# Fitting a minibinder to a hydrophobic face of PM1668

Exposed phenylalanines and isoleucines offer plenty of surface to bury, but their side chains make no hydrogen bonds to guide a partner into place. A binder must match them largely by shape. This was the problem posed by the UPF0145 protein PM1668 from Pasteurella multocida, at a site spanning helices and strands. All structures and outcomes here were computed, and none was checked by experiment.

Target sequence: MLITTTPSIEGKQIIEYKEVVFGEVVAGSNFIRDFFAGITDIIGGRSGAYESKIARARKEALEELQQQAKRLGANAVVGVEVNYTSINGEGKSMFMIVASGTAVVVR

Starting 74-residue minibinder: SDNWDGVPFKDQAEAMMLAIEFLDIWRNGQLKDPALLARVREILRRLEDIDRKYAKSDGLAKLIAFIKKILAQQ

Co-folded model of the target and the binder:
């Protein structure tokens, strides 16, 4: 499935707009601790900790977003954004990675 | 040592979100943009506030020192 941050796909026409779709990954304080524990490696230009944790979480969010779009009968997602936010509920706070976009059919 | 015990999770999450934003700006070579440079200075101030209040993460302290070093080169 094709996904893009742009509002359209060059060379293709949007023939149907389905719905806004989301993919979400929630992480706790262990994720944050591990991120900062590896900060020297991240600053030094490479870090398995940063790349494996952030990239995996981002990939999982994008995969969930694509699965929602597929269930709606879409073949693309446009206007994709990846945002990081904290959520707070019932005495717990969590870090969340949210992928969002508009599921469409292009031809 | 990176012991975030006793730090409110909201502040932990903010510190990580600000760190990610700085790393993206820096890694993409975007410090030449005056608006993004000003944003990085705001990031530094907020990270310093968190570190000053809690002082519980060696990783955060190292990031702050690195940001200061990068800004001094501008």
């Amino acid at each position: 499935m094709l996904i893009t941050t742009t509002p359209s796909i060059e060379g293709k026409q949007i023939i149907e707009y389905k719905e806004v779709v989301f993919g979400e990954v929630v992480a706790g304080s262990n994720f944050i601790r591990d991120f900062f524990a590896g900060i020297t490696d991240i600053i030094g230009g490479r870090s398995g900790a940063y790349e494996s944790k952030i990239a995996r979480a981002r990939k999982e969010a994008l995969e969930e977003l694509q699965q929602q779009a597929k269930r709606l009968g879409a073949n693309a997602v446009v206007g994709v954004e990846v945002n990081y936010t904290s959520i707070n509920g019932e005495g717990k706070s969590m870090f969340m990675i949210v992928a969002s976009g508009t599921a469409v059919v292009v031809r | 040592s990176d012991n975030w015990d006793g730090v409110p999770f909201k502040d932990q999450a903010e510190a990580m979100m600000l760190a990610i934003e700085f790393l993206d700006i820096w890694r993409n070579g975007q410090l030449k943009d005056p608006a993004l440079l000003a944003r990085v200075r705001e990031i530094l101030r907020r990270l310093e506030d968190i570190d000053r209040k809690y002082a519980k993460s060696d990783g955060l302290a190292k990031l702050i020192a690195f940001i200061k070093k990068i800004l001094a080169q501008q």

Each candidate was made from, and compared with, the best design so far, called the baseline. Substituted residues always belong to the binder, and the partners they touch belong to the target.

## Candidate 1

Phe9 to Leu, Arg27 to Glu, Gly59 to Thr and Phe66 to Tyr came together. Phe9's partners included target Ile32 and Phe95, Arg27 hydrogen-bonded to Ile42's backbone, Gly59 grazed Phe36, and Phe66 touched Ile43. The set was predicted to be neutral and was dropped. Thr59 gained contact, perhaps offset by Leu9 losing Ile32 and Phe95 and by Glu27 approaching the like-charged target Glu51.

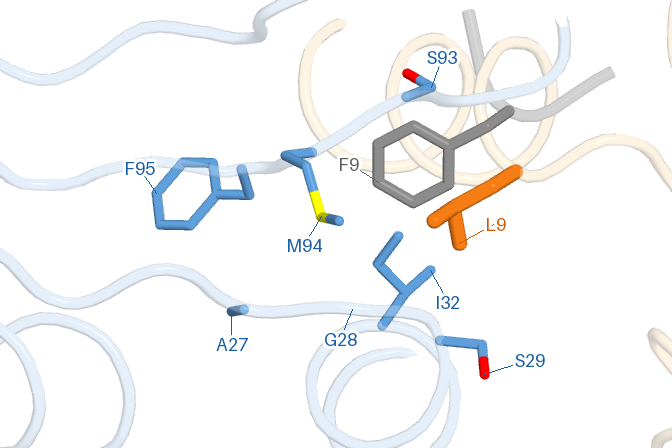
Phe9 (gray) to Leu (orange), with target residues including Ile32 and Phe95 in blue. Only one of the repeated predictions is pictured each time, with dashes for its possible hydrogen bonds; the text goes by what most predictions agree on, which may be fewer bonds.

## Candidate 2

Ala13 to Leu changed a residue that grazed target Ile32 and Ser86, and Ile50 to Ala changed one without steady contact. Predicted to be beneficial, the pair became the baseline. Leu13 settled against Ile32, Ser86 and Phe95, plausibly filling space between helix and strands, although neither substitution was tested alone.

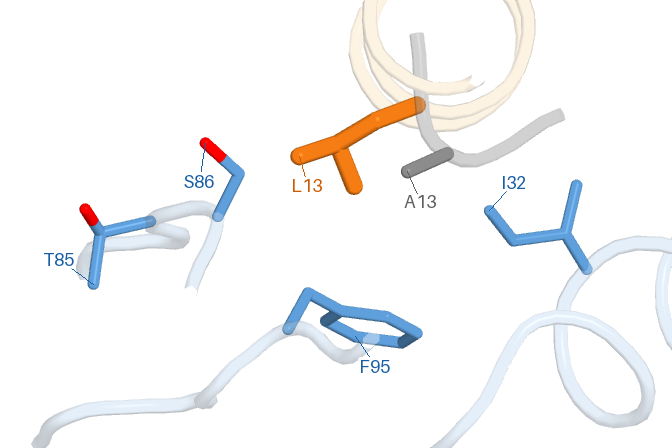
Ala13 to Leu, with target Ile32, Ser86 and Phe95.

## Candidate 3

Trp26 to Arg replaced a ring resting on target Ile43, alongside Leu36 to Ala off the interface. The prediction was neutral, so the baseline stood. Arg26 hydrogen-bonded to Ile43's backbone, possibly compensating for lost hydrophobic contact.

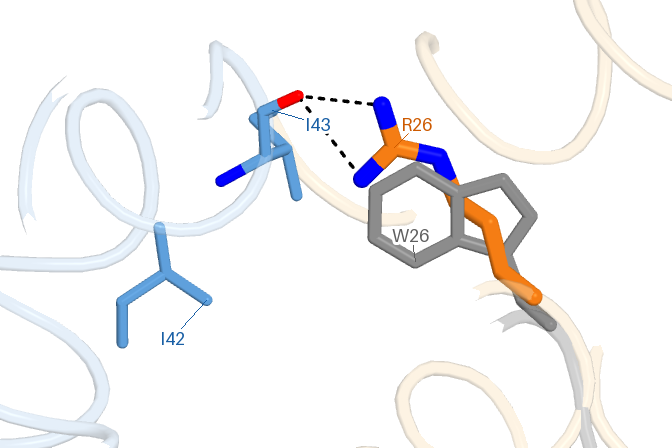
Trp26 to Arg, with target Ile42 and Ile43.

## Candidate 4

Lys10 to Glu reversed the charge of a residue with no steady partner. It was predicted to be slightly beneficial and was kept. Glu10 only brushed target Ser86 and Asn88, which does little to explain the gain.

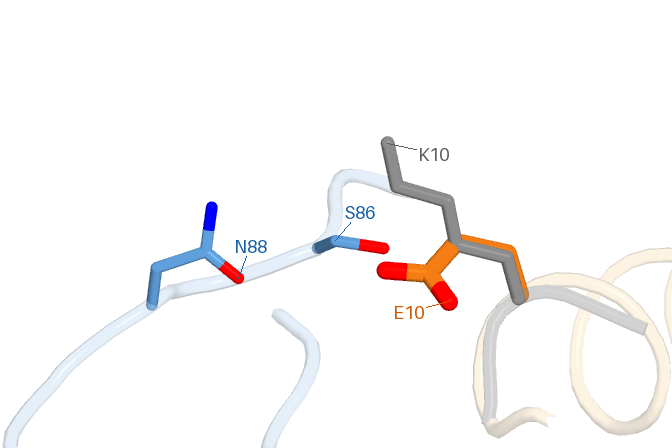
Lys10 to Glu, with target Ser86 and Asn88.

## Candidate 5

Phe66 to Tyr added a hydroxyl to the ring touching target Ile43. Predicted to be neutral, it was set aside. Tyr66 kept the same partner, suggesting that the hydroxyl added little.

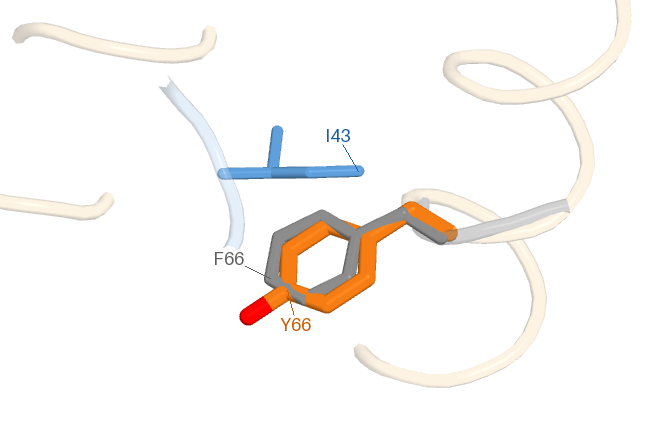
Phe66 to Tyr, with target Ile43.

## Candidate 6

Asp2 to Trp and Ser57 to Phe altered loops, where Asp2 touched target Phe36 and Ala37 and Ser57 skimmed Phe36. The predicted effect was neutral, and neither was kept. Trp2 moved to Ser29 and Asn30, making backbone hydrogen bonds, while Phe57 grazed Arg33. The loops apparently exchanged comparable contacts.

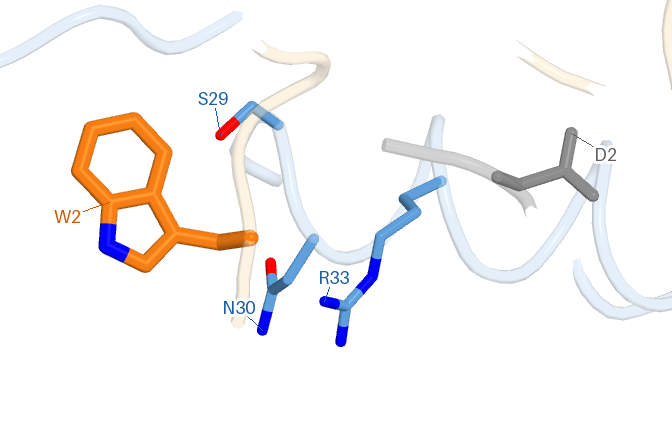
Asp2 to Trp, with the old binder overlaid on the new pose beside target Ser29, Asn30 and Arg33.

## Candidate 7

Met16 to Ala accompanied Arg27 to Leu. Met16 nestled among target Phe31, Ile32, Phe35, Phe36 and Phe95, while Arg27 lay against Tyr50. The pair was predicted to be deleterious. Leu27 retained Tyr50, but Ala16 reached only Ile32, making the vacated aromatic pocket the likelier cause.

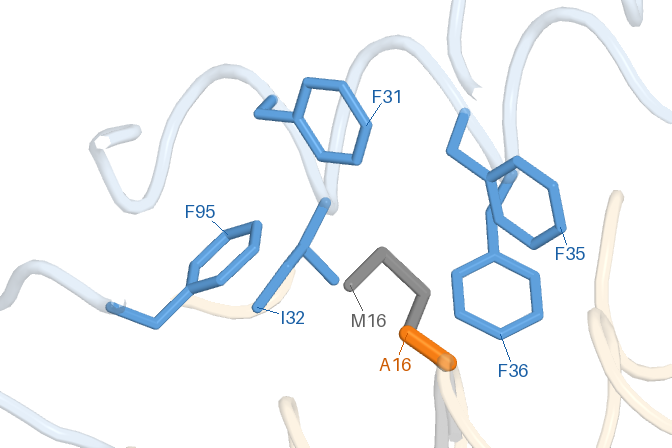
Met16 to Ala, with target Phe31, Ile32, Phe35, Phe36 and Phe95.

## Candidate 8

This candidate combined Asp2 to Tyr, Leu13 to His, Ile20 to Leu and Asp24 to Tyr. The first three had partners including target Phe36, Ile32 and Tyr84, respectively, and Asp24 formed a salt bridge with Arg58. The prediction was strongly deleterious. All those contacts disappeared, although His13 hydrogen-bonded to Ser86. A polar ring in hydrophobic surroundings and the broken salt bridge may both have contributed.

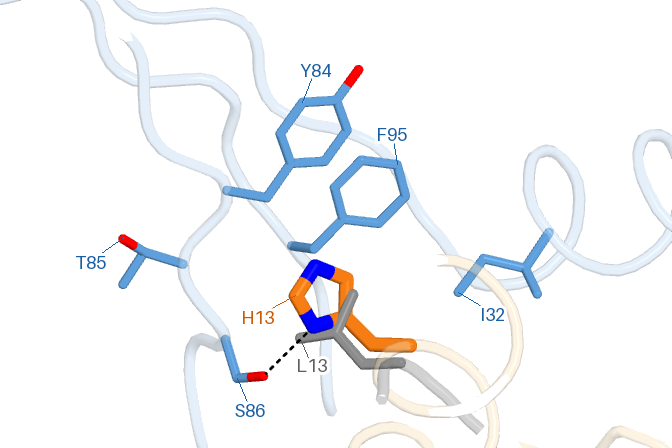
Leu13 to His, with target Ile32, Tyr84, Ser86 and Phe95.

## Candidate 9

Leu23 to Met changed a contact with target Phe35 and Ile42, while Gly59 to Thr added a side chain near Phe36 and Ile39. Together they were predicted to be slightly beneficial and were carried forward. Met23 kept Ile42 but lost Phe35, and Thr59 leaned on Phe36, perhaps covering that ring better.

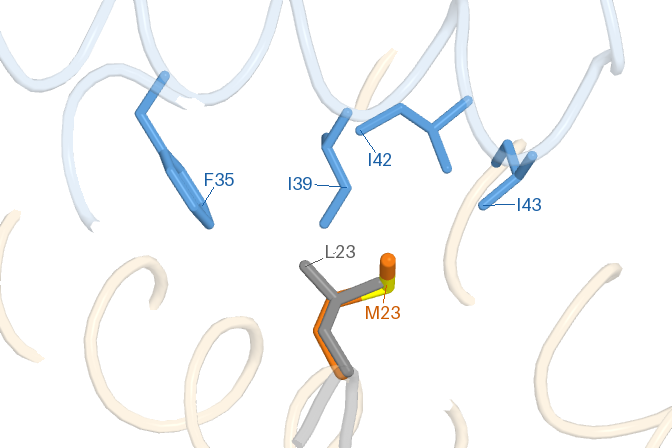
Leu23 to Met, with target Phe35, Ile39 and Ile42.

## Candidate 10

Met16 to Tyr put a ring into the target's phenylalanine-lined pocket. This was predicted to be neutral, and methionine stayed. Tyr16 exchanged Phe36 for Ile54 while keeping Phe31, Ile32, Phe35 and Phe95, so the pocket apparently accepted another long side chain.

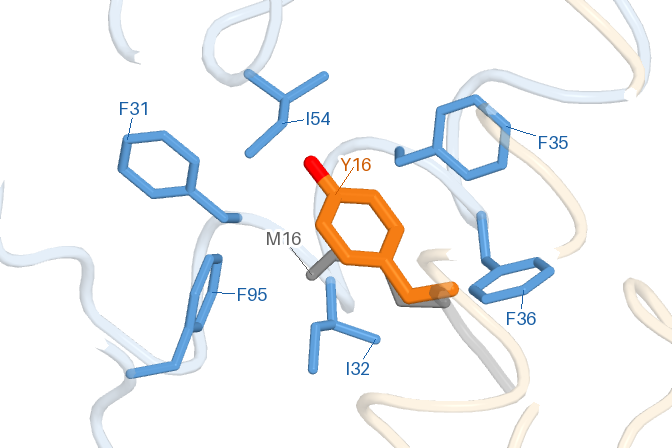
Met16 to Tyr, with target Phe31, Phe35, Ile54 and Phe95.

## Candidate 11

Leu13 to Ile altered a contact with target Ser86 and Phe95, and Leu63 to Met altered one with Ile39. A strongly deleterious effect was predicted. Met63 added Ile43, but Ile13 only skimmed Ile32 and Phe95. Isoleucine branches nearer the backbone than leucine and may have fitted poorly, though its effect was not isolated.

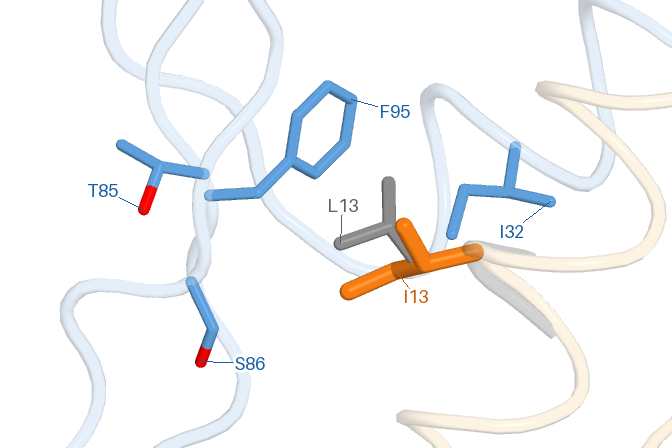
Leu13 to Ile, with target Ile32, Ser86 and Phe95.

## Candidate 12

Met23 to Leu restored the original residue beside target Ile42, with Leu37 to Ile off the interface. The baseline remained after a neutral prediction. Leu23 regained Phe35, suggesting that either hydrophobic side chain could serve.

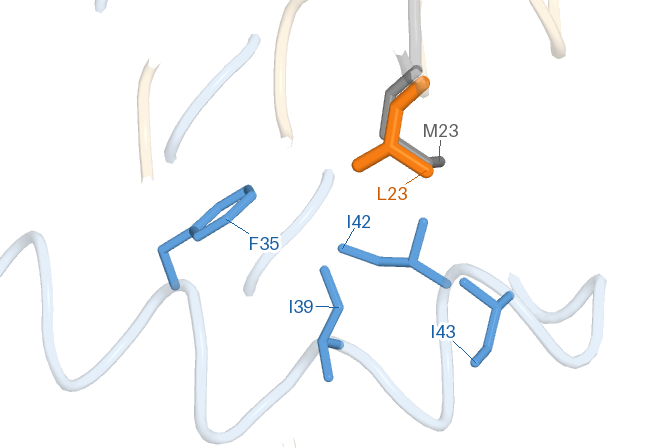
Met23 to Leu, with target Phe35 and Ile42.

## Candidate 13

Glu14 to Leu, Met17 to Val, Ala19 to Met and Lys62 to Glu were combined. Glu14 lacked a steady partner, Met17 touched target Tyr84, Ala19 met Phe35 and Phe36, and Lys62 grazed Thr40 and Ile43. The set was predicted to be slightly beneficial and became the baseline.

Leu14 stayed off the interface, Val17 kept Tyr84, Met19 kept Phe35, and Glu62 rested on Ile43. Binder Arg27 also gained a salt bridge with target Glu51. Small adjustments may have added up, but no single substitution can be credited.

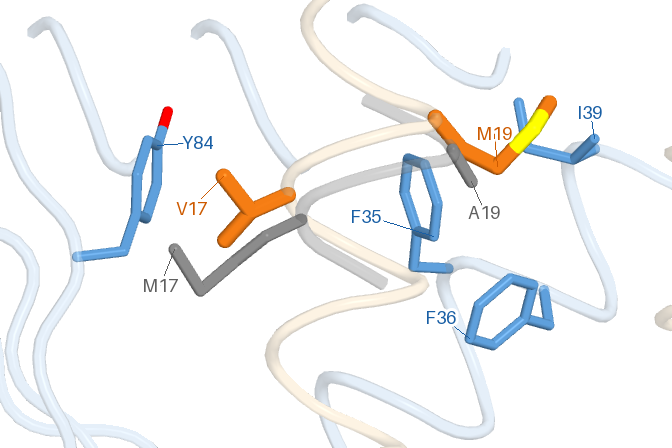
Ala19 to Met and Met17 to Val, with target Phe35, Phe36 and Tyr84.

## Candidate 14

Met16 to Leu placed a shorter, branched side chain in the target's aromatic pocket. It was predicted to be strongly deleterious. Leu16 held Phe35, Phe36 and Phe95 but lost Phe31 and Ile32. Methionine and tyrosine had touched both, whereas alanine also missed Phe31, suggesting that reach mattered as well as hydrophobicity.

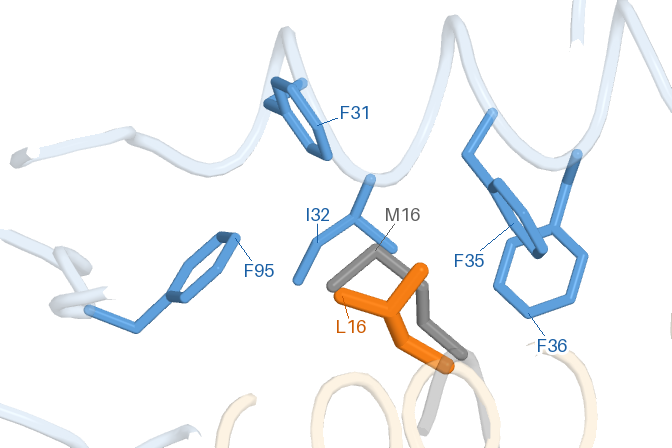
Met16 to Leu, with target Phe31, Ile32, Phe35, Phe36 and Phe95.

## Candidate 15

Gln12 to Ile and Met19 to Trp replaced residues touching target Ile32 and Phe35, respectively. The predicted result was strongly deleterious. Ile12 switched to Phe36 and Trp19 added Ile39 and Ile42, while binder Phe9 lost Phe95 and binder Met23 lost Ile39. The bulky indole may have disturbed the fit, although the switch at position 12 could also be responsible.

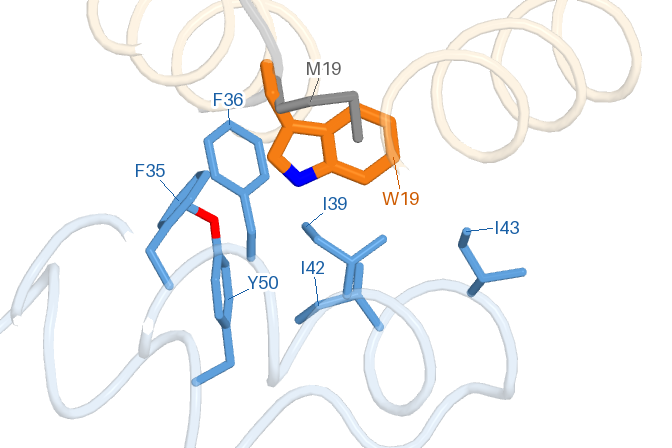
Met19 to Trp, with target Phe35, Ile39 and Ile42.

## Candidate 16

Gln12 to Trp and Phe66 to Ile changed contacts with target Ile32 and Ile43, respectively. They were predicted to be deleterious. Ile66 kept Ile43 and added Ile39, whereas Trp12 left Ile32 for Phe36. Isoleucine at position 12 had done likewise, hinting that glutamine's placement was useful.

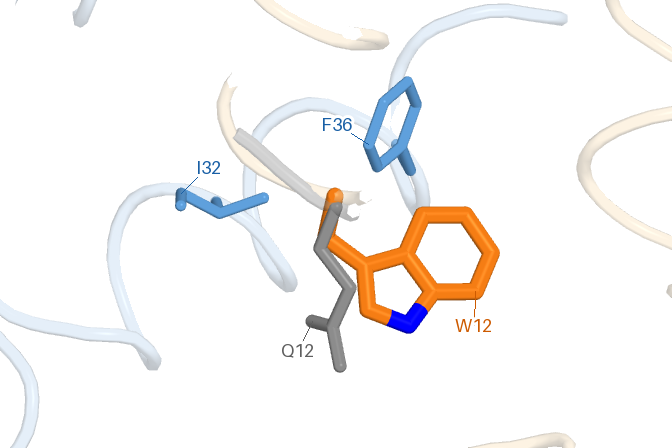
Gln12 to Trp, with target Ile32 and Phe36.

## Candidate 17

Leu13 to Ala and Val17 to Met came with Arg27 to Lys and Thr59 to Glu. Leu13 touched target Ile32, Ser86 and Phe95, and the others met Tyr84, Glu51 and Phe36, respectively. This combination was predicted to be strongly deleterious. Met17 and Glu59 gained partners, but Ala13 scarcely reached the target and Lys27 made no salt bridge, losses that probably outweighed the gains.

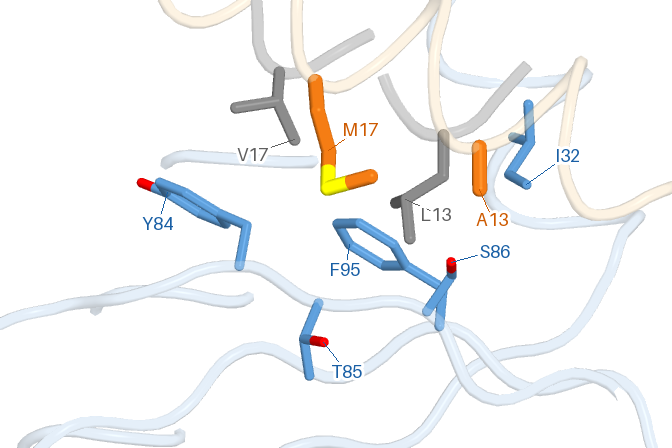
Leu13 to Ala and Val17 to Met, with target Ile32, Tyr84 and Phe95.

## Candidate 18

Phe9 to Leu and Leu13 to Ile changed residues that both touched target Ile32 and Phe95, while Leu36 to Ala and Glu42 to Asp lay off the interface. The prediction was deleterious. Leu9 met Ser86, Ser93 and Met94, and Ile13 met Tyr84, Ser86 and Phe95. Neither held Ile32, a plausible source of the penalty.

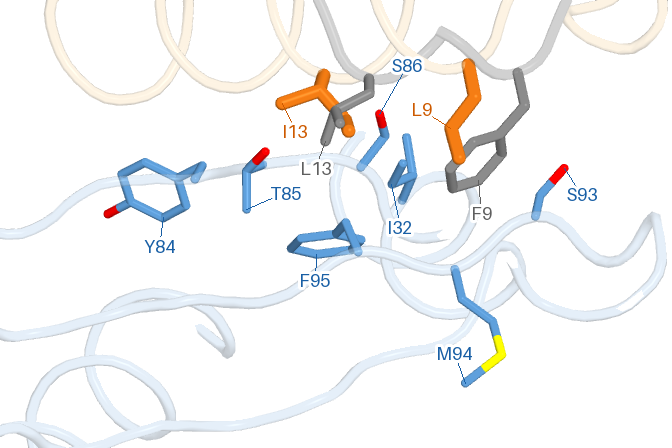
Phe9 to Leu and Leu13 to Ile, with target Ile32, Met94 and Phe95.

## Candidate 19

Leu13 to Met changed the contact with target Ile32, Ser86 and Phe95, and Arg27 to Leu replaced the partner of Glu51. The pair was predicted to be deleterious. Met13 lay along the strands without Ile32, and Leu27 traded the salt bridge for contact with Tyr50. Either loss could explain the result.

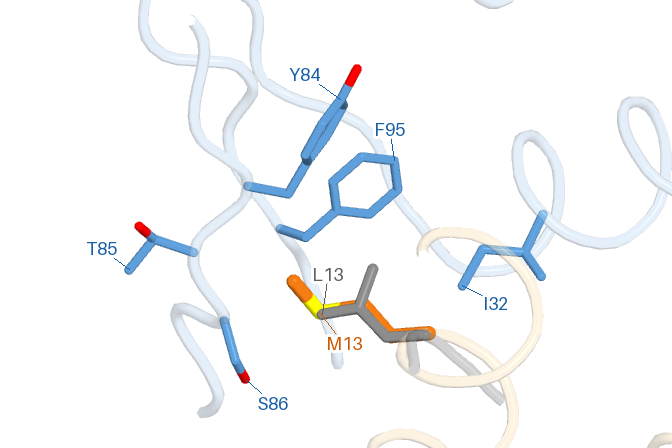
Leu13 to Met, with target Ile32, Tyr84, Ser86 and Phe95.

## The final design

Candidate 13 was the best overall. It carried Lys10 to Glu, Ala13 to Leu, Glu14 to Leu, Met17 to Val, Ala19 to Met, Leu23 to Met, Ile50 to Ala, Gly59 to Thr and Lys62 to Glu. Together these were predicted to be strongly beneficial relative to the start, with moderate confidence in the modelled interface.

Final sequence: SDNWDGVPFEDQLLAMVLMIEFMDIWRNGQLKDPALLARVREILRRLEDADRKYAKSDTLAELIAFIKKILAQQ

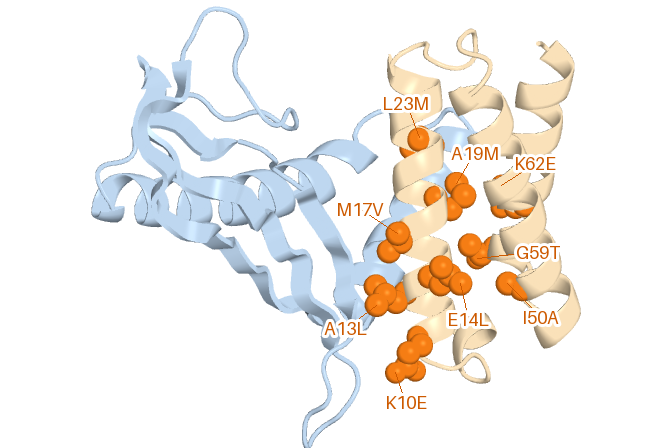
The final complex, with the target pale blue, the binder pale orange and side chains that differ from the start as orange spheres.

## What this target wants

The predictions favored a first binder helix whose hydrophobic face spanned the target's helices and strands. Its key positions appeared to be an aromatic Phe9 and a Leu13, each bridging target Ile32 and Phe95, and a long side chain at 16, methionine or tyrosine, reaching target Phe31.

Aliphatic binder residues at 17, 19, 20 and 23 extended that face, while Thr59, Leu63 and Phe66 on the third helix covered target Phe36, Ile39 and Ile43. At the edge, the favored design paired binder Asp24 and Arg27 with target Arg58 and Glu51.

The predictions argued most directly against shortening binder residue 16. From combined substitutions, and so less certainly, they also disfavored replacing Leu13 or Gln12, placing tryptophan at 19, and giving up either salt bridge.